# Refining a nanobody against a DUF3892 protein

The target is a bacterial DUF3892 domain-containing protein, possibly just one domain of it.

Target sequence: MVYIDAVHYEKDSYGYEVISHLKWTNTLSEQATQICTKRQMIDFINKNPGCTKTKYYNLWNGWTVGEDVRVVENSYLRTDANGIKADNLGSLPRF

Starting nanobody: DVQLVESGGGLVQPGGSLRLSCAASESIRSFNQLAWYRQGPGEQRELVAVIMSSGSALYADSVKGRFTISRDNAKNMVYLLMSNLRPEDTAVYYCNRNSDGPWGQGTQVTVSS

Co-folded model of the target and the binder:
């Protein structure tokens, strides 16, 4: 299981925020220390559906498993299954 | 507990290549993931690469394009093929399923002229 716990956004040519980079780890219990590009993550998920999730930290429970991350149109990362052509990884912290 | 024993480290010149091996004491066929980590002098241990049961991999940005992780389920082996090695790749390399431990002794890689 690969976990994503932070996202970096950049503005596209229309001024909309799109994911550029993600922080990832293979361990639920630790803060992610590795960074990958959105393209790297899309290519990884396309080969491993259901093997990538978000994760969230809170003071009461520590790291908790979030939602499945999926690819839309080989271009977008989403946690929901609605096929919307935009990035949305929920409320992950930004870096 | 599965024991993972790292080997194949050594002294190489910049630009050189090494293949690290990780031998498992039990079948790795059921392991959803296996990974390489490294710890350089005075540094925290960092994830280098992960390989999934499908054979697909994700890499740290610093090693992408230079390192290849692979697994051989029939031999209970995980490999890290390192090419175009740089002095900053100098570290003890560890194999594990995740960062929760336990850790083996690792294998030292030293990149120096």
């Amino acid at each position: 299981m690969v976990y994503i716990d932070a996202v970096h956004y950049e503005k596209d040519s229309y001024g909309y925020e799109v994911i550029s980079h993600l922080k990832w780890t293979n361990t639920l219990s630790e803060q992610a220390t590795q960074i990958c590009t959105k393209r790297q993550m899309i290519d990884f998920i396309n080969k491993n559906p259901g093997c990538t999730k978000t994760k969230y930290y809170n003071l009461w429970n520590g790291w908790t498993v979030g939602e499945d991350v999926r690819v839309v149109e080989n271009s977008y990362l989403r946690t929901d299954a609605n096929g919307i052509k935009a990035d949305n990884l929920g409320s992950l912290p930004r870096f | 507990d599965v024991q993972l024993v790292e080997s194949g480290g050594g002294l190489v010149q910049p630009g050189g290549s090494l293949r690290l091996s990780c031998a498992a004491s039990e079948s790795i066929r059921s392991f959803n993931q296996l990974a390489w980590y490294r710890q350089g002098p005075g540094e925290q241990r960092e994830l280098v690469a992960v390989i999934m049961s499908s054979g697909s991999a994700l890499y740290a940005d610093s090693v992408k394009g230079r390192f290849t992780i692979s697994r051989d389920n029939a031999k209970n082996m995980v490999y890290l093929l390192m090419s175009n090695l740089r002095p900053e790749d100098t570290a003890v390399y560890y194999c594990n399923r995740n960062s929760d431990g336990p850790w083996g002794q690792g294998t030292q890689v030293t990149v120096s002229s």

The target's site combines strand residues Trp24 and Gln34, helix residues Gln40 and Phe44, and loop residues including Asn26, Thr27 and Asn48. Numbering is sequential along each chain, without an antibody scheme.

All structures and binding effects here are computed predictions, not experimental findings. Each candidate mutates the incumbent, the best design so far, and is compared with it.

## Asparagine 98 to aspartate, aspartate 100 to asparagine

In the binder's CDR3, Asn98 packs against target Thr27 and Asp100 hydrogen-bonds to target Ser29. The swap is a predicted gain for binding and becomes the incumbent. Both contacts persist, so they do not explain the gain, though the relocated negative charge may matter.

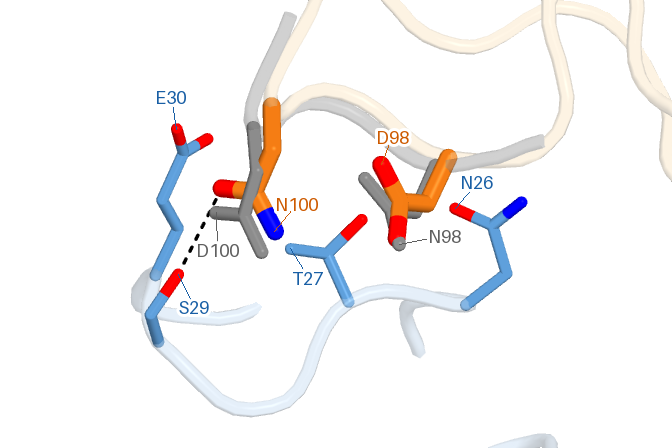
Positions 98 and 100 near target Thr27 and Ser29, with old side chains gray, new ones orange and the target blue. Dashes in these pictures mark polar contacts in a single prediction; the text goes by what most predictions agree on, which may be fewer bonds.

## Serine 99 to glycine

CDR3's Ser99 hydrogen-bonds to target Thr27 and Glu30, and its backbone also bonds to Thr27. Judged against the incumbent, glycine confers greatly diminished predicted binding. It hardly reaches either partner, and binder Gln33 stops packing against target Asn26. A new backbone bond from binder Asp98 to Thr27 apparently cannot replace the hydroxyl.

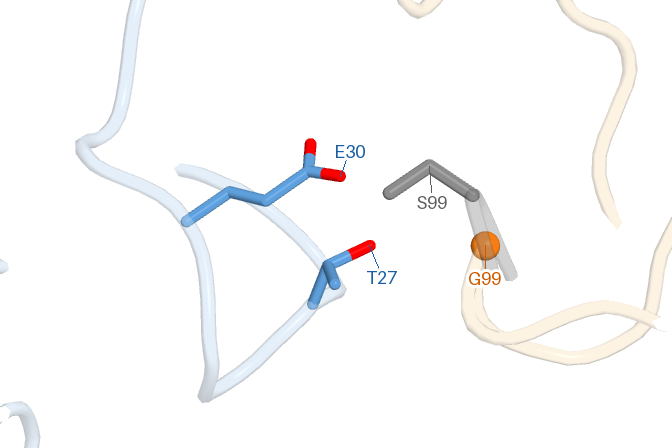
Serine 99 to glycine beside target Thr27 and Glu30.

## Tyrosine 59 to tryptophan, aspartate 98 to glycine

CDR2's Tyr59 only grazes target Trp24, Ile35 and Gln40, while Asp98 rests against target Thr27. With these mutations, the modelled association deteriorates sharply. No reliable pose emerges, leaving either added bulk or a looser CDR3 as a possible cause.

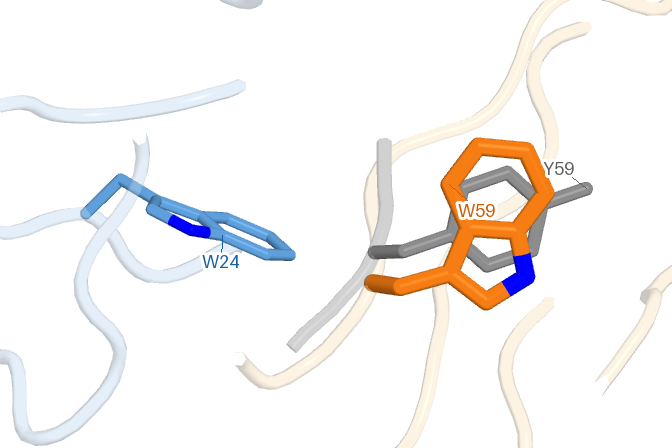
Tyrosine 59 to tryptophan near target Trp24.

## Serine 99 to tyrosine

This mutation moves Ser99's hydroxyl, which bonds to target Thr27 and Glu30, onto a long aromatic side chain. Put simply, the binder is predicted to stick far less tightly. Tyr99 keeps the backbone bond and packs against both residues, and binder Asp61 gains a backbone bond to target Ile35. Yet the side-chain bonds vanish, as with glycine, suggesting that the hydroxyl must sit close to the backbone.

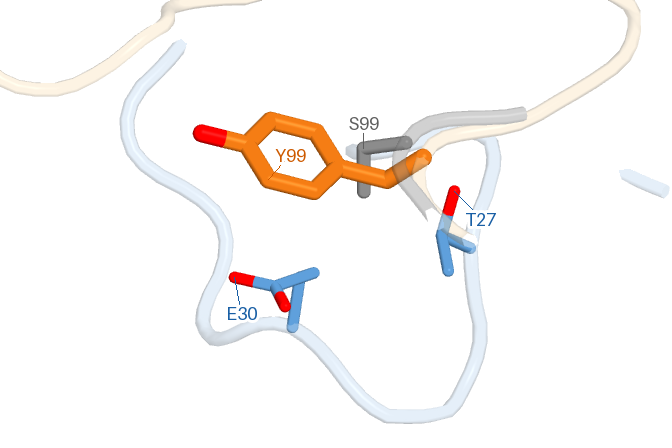
Serine 99 to tyrosine beside target Thr27 and Glu30.

## Methionine 52 to isoleucine, serine 54 to leucine

In CDR2, Met52 nestles against target Phe44, Asn48 and Cys51, and Ser54 hydrogen-bonds to Asn48. Our model suggests that the pair severely hinders recognition. The binder cannot be placed confidently. Branched isoleucine may fit worse than flexible methionine, or leucine may leave a polar partner unsatisfied.

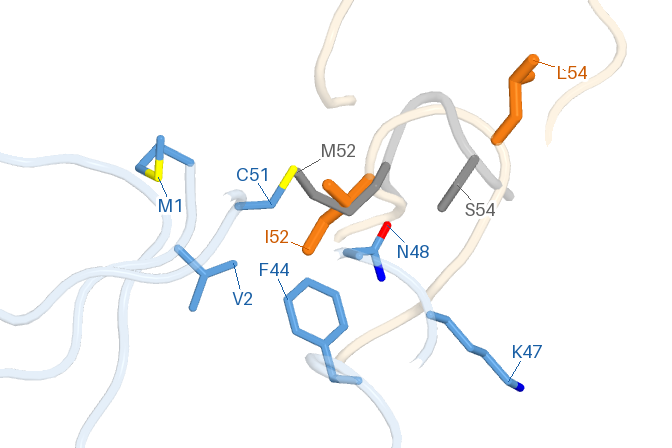
Mutations at 52 and 54, overlaid on the earlier pose, near target Phe44, Asn48 and Cys51.

## Tyrosine 59 to asparagine, arginine 97 to serine

Tyr59 lies at the interface's edge, and CDR3's Arg97 bonds to target Asn26 through its backbone. This candidate is a predicted loss for binding. Asn59 remains peripheral, Ser97 keeps the bond, and binder Asp61 gains a backbone bond to target Ile35. These contacts leave the loss unexplained.

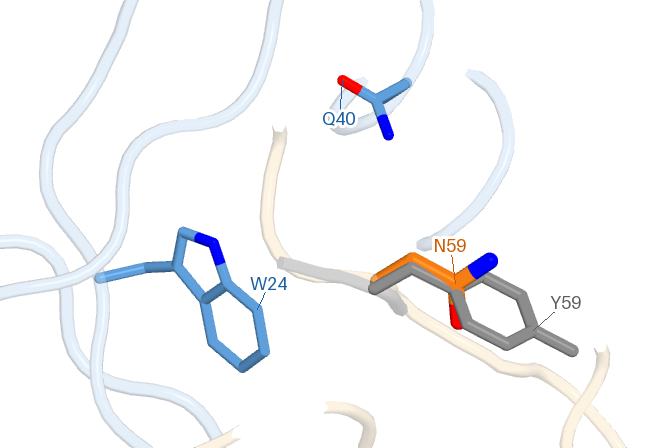
Tyrosine 59 to asparagine near target Trp24 and Gln40.

## Glutamine 33 to leucine, serine 99 to glutamate

CDR1's Gln33 hydrogen-bonds to the backbone of target Met1 and Asn26, while Ser99 engages target Thr27 and Glu30. Against the incumbent, the pair confers much weaker predicted binding, with no dependable pose. Leucine cannot make glutamine's bonds, and glutamate might repel Glu30; either could be responsible.

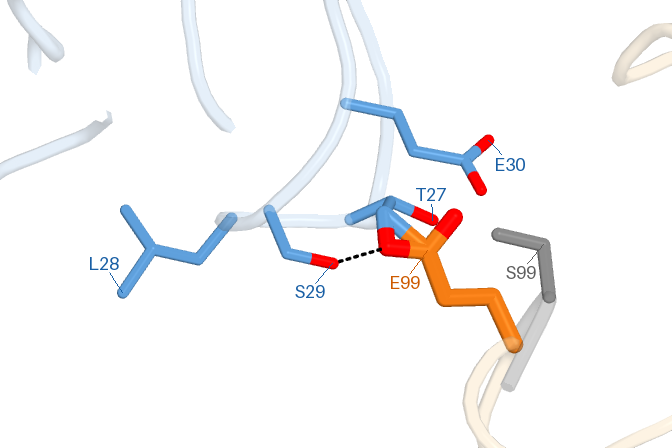
Serine 99 to glutamate near target Thr27, Ser29 and Glu30.

## Arginine 97 to histidine, aspartate 98 to asparagine

Arg97's backbone bonds to target Asn26, and Asp98 touches target Thr27. With both changed, the computed association worsens greatly and the pose becomes uncertain. The starting design accommodates Asn98, which casts suspicion on histidine without isolating it.

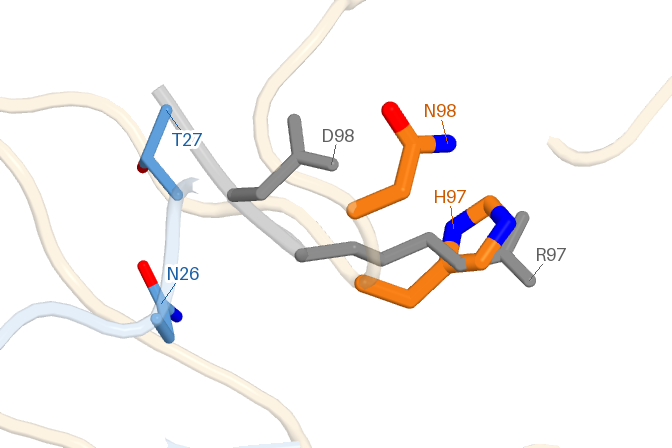
Mutations at 97 and 98 beside target Asn26 and Thr27.

## Leucine 58 to phenylalanine, arginine 97 to tyrosine

CDR2's Leu58 packs against target Trp24, Gln40 and Phe44, while Arg97 contributes its backbone bond to target Asn26. The mutated binder is expected to stick much less tightly. No convincing pose forms. A ring may crowd Leu58's largely aromatic niche, or Tyr97 may distort CDR3.

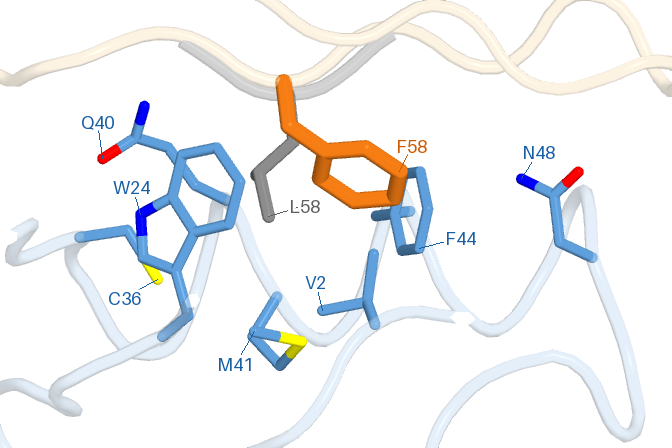
Leucine 58 to phenylalanine, overlaid on the earlier pose, near target Trp24, Gln40 and Phe44.

## Serine 56 to alanine

CDR2's Ser56 touches target Lys47 and hydrogen-bonds to target Asn48. Our model suggests that alanine enhances recognition, so it joins the incumbent. The bond disappears, but Ala56 packs against Phe44 as well as Lys47, and binder Leu58 reaches target Cys36. A smaller side chain probably settles more easily against this helix.

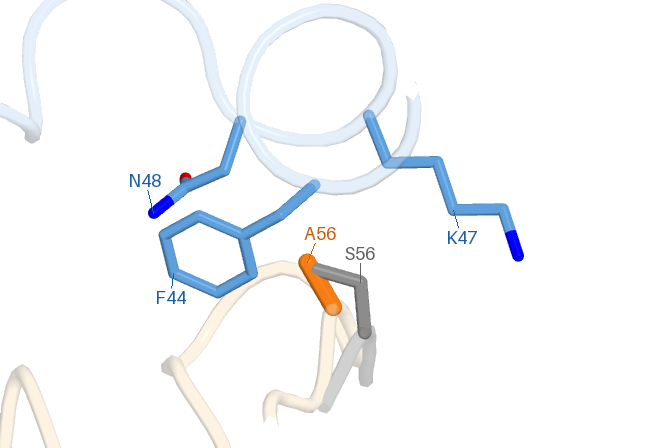
Serine 56 to alanine beside target Phe44, Lys47 and Asn48.

## Methionine 52 to phenylalanine, aspartate 98 to asparagine

Met52 lies against target Phe44, Asn48 and Cys51, and Asp98 against target Thr27. The combination is a large predicted loss and yields no trustworthy pose. Since Asn98 is tolerated at the start, the rigid ring at 52 is the likelier cause.

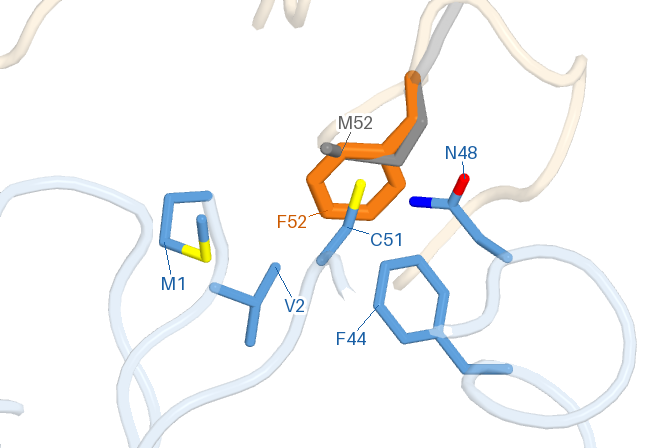
Methionine 52 to phenylalanine, overlaid on the earlier pose, near target Phe44, Asn48 and Cys51.

## Glutamine 33 to serine, methionine 52 to phenylalanine

Gln33 reaches the backbone of target Met1 and Asn26, and Met52 occupies the patch beside target Phe44. Relative to the incumbent, these mutations greatly diminish predicted binding. The placement is unresolved. Serine may be too short for glutamine's bonds, and phenylalanine is again suspect.

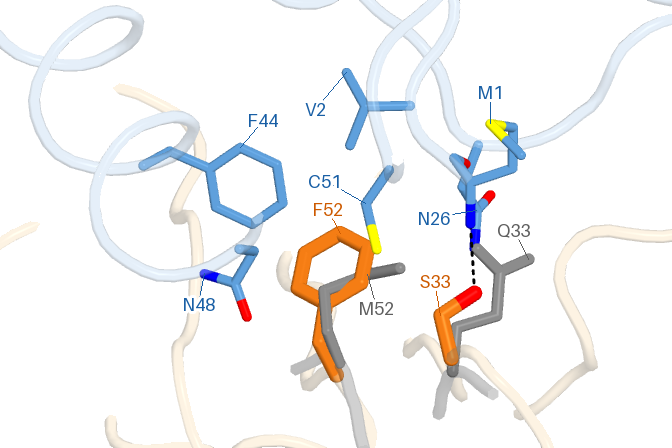
Mutations at 33 and 52 near target Met1, Asn26 and Phe44.

## Serine 54 to glutamine, alanine 56 to glycine

Ser54 touches and hydrogen-bonds to target Asn48, while Ala56 packs against target Phe44 and Lys47. With this pair, the modelled association improves, and both mutations enter the incumbent. Gln54 lies along Asn48 and bonds to the backbone of target Pro49. Gly56 gives up alanine's packing but bonds to Asn48 through its own backbone. Longer reach and a closer approach may both help, though their shares cannot be separated.

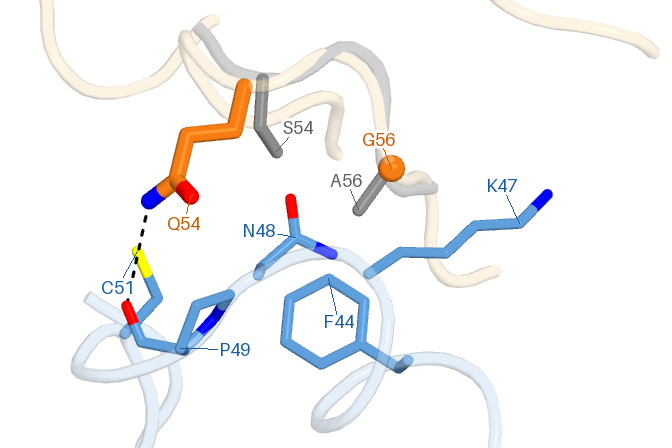
Mutations at 54 and 56 near target Phe44, Asn48 and Pro49.

## Glycine 55 to serine, leucine 58 to arginine

CDR2's Gly55 just brushes target Asn48, and Leu58 sits against target Trp24, Gln40 and Phe44. This candidate is predicted to stick far less tightly and has no credible pose. Arginine could bury a charge in a mostly nonpolar patch, or serine could strain the loop.

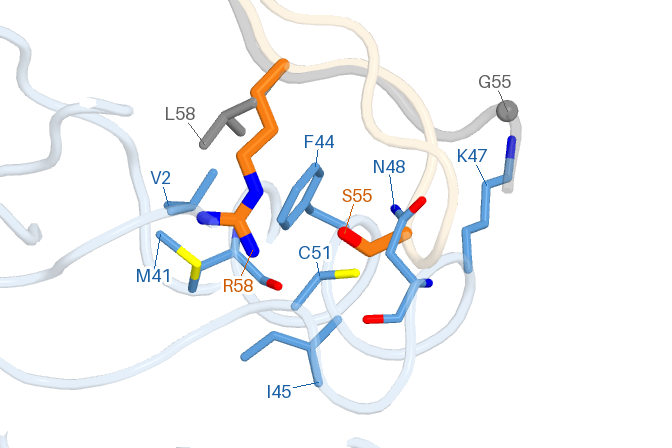
Mutations at 55 and 58, overlaid on the earlier pose, near target Phe44 and Asn48.

## Asparagine 100 to glycine

CDR3's Asn100 hydrogen-bonds to target Ser29. Our model suggests that glycine hinders recognition. Gly100 makes no lasting target contact. Aspartate and asparagine both reach Ser29, so a short polar side chain appears useful here.

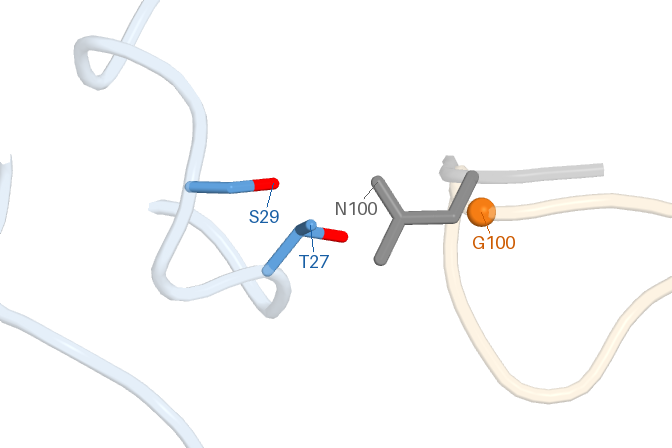
Asparagine 100 to glycine near target Thr27 and Ser29.

## Glycine 56 to arginine, leucine 58 to phenylalanine

Gly56's backbone bonds to target Asn48, and Leu58 packs between target Trp24, Gln40 and Phe44. The pair is a major predicted loss, without a settled pose. Both mutations add bulk beside the target's helix, so crowding is plausible.

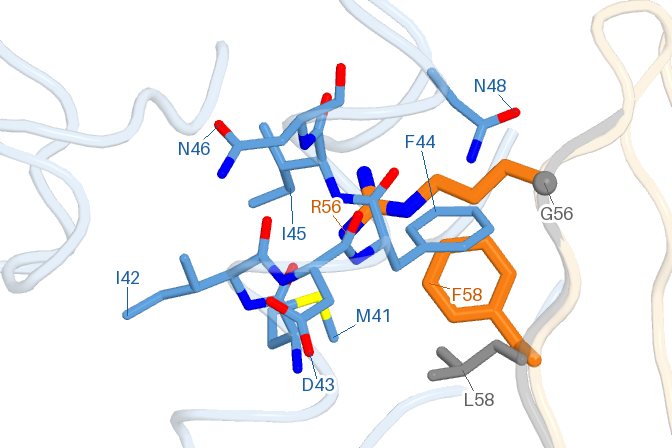
Mutations at 56 and 58, overlaid on the earlier pose, near target Phe44 and Asn48.

## The resulting design

The best design carries serine 54 to glutamine, serine 56 to glycine, asparagine 98 to aspartate and aspartate 100 to asparagine. Its predicted binding is far better than the starting design's, and its interface is modelled confidently.

Final sequence: DVQLVESGGGLVQPGGSLRLSCAASESIRSFNQLAWYRQGPGEQRELVAVIMSQGGALYADSVKGRFTISRDNAKNMVYLLMSNLRPEDTAVYYCNRDSNGPWGQGTQVTVSS

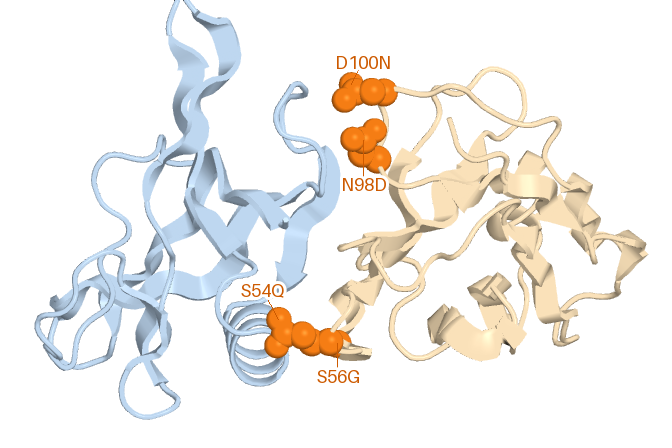
The final complex, with the target pale blue, the binder pale orange and mutated side chains as orange spheres.

## What this target wants

Along the target's Asn26 to Glu30 loop, the predictions favor compact polar groups in CDR3: serine at 99 for Thr27, and Asp98 paired with Asn100, which bonds to Ser29. Binder Gln33, Tyr37 and the Arg97 backbone hold target Asn26.

Around target Trp24 and Phe44, they favor keeping the binder's aliphatic Met52 and Leu58, although these are only ever mutated alongside other positions. Binder Leu47 and Val50 also cover Trp24 but are untested. Near target Asn48 and Pro49, the preference is for a small residue at 56, best of all glycine paired with glutamine at 54.

The predictions discourage removing or displacing the hydroxyl at 99 and stripping the side chain from 100. More tentatively, they argue against rings at 52 and 58, arginine at 56 or 58, and replacing Gln33 or Arg97.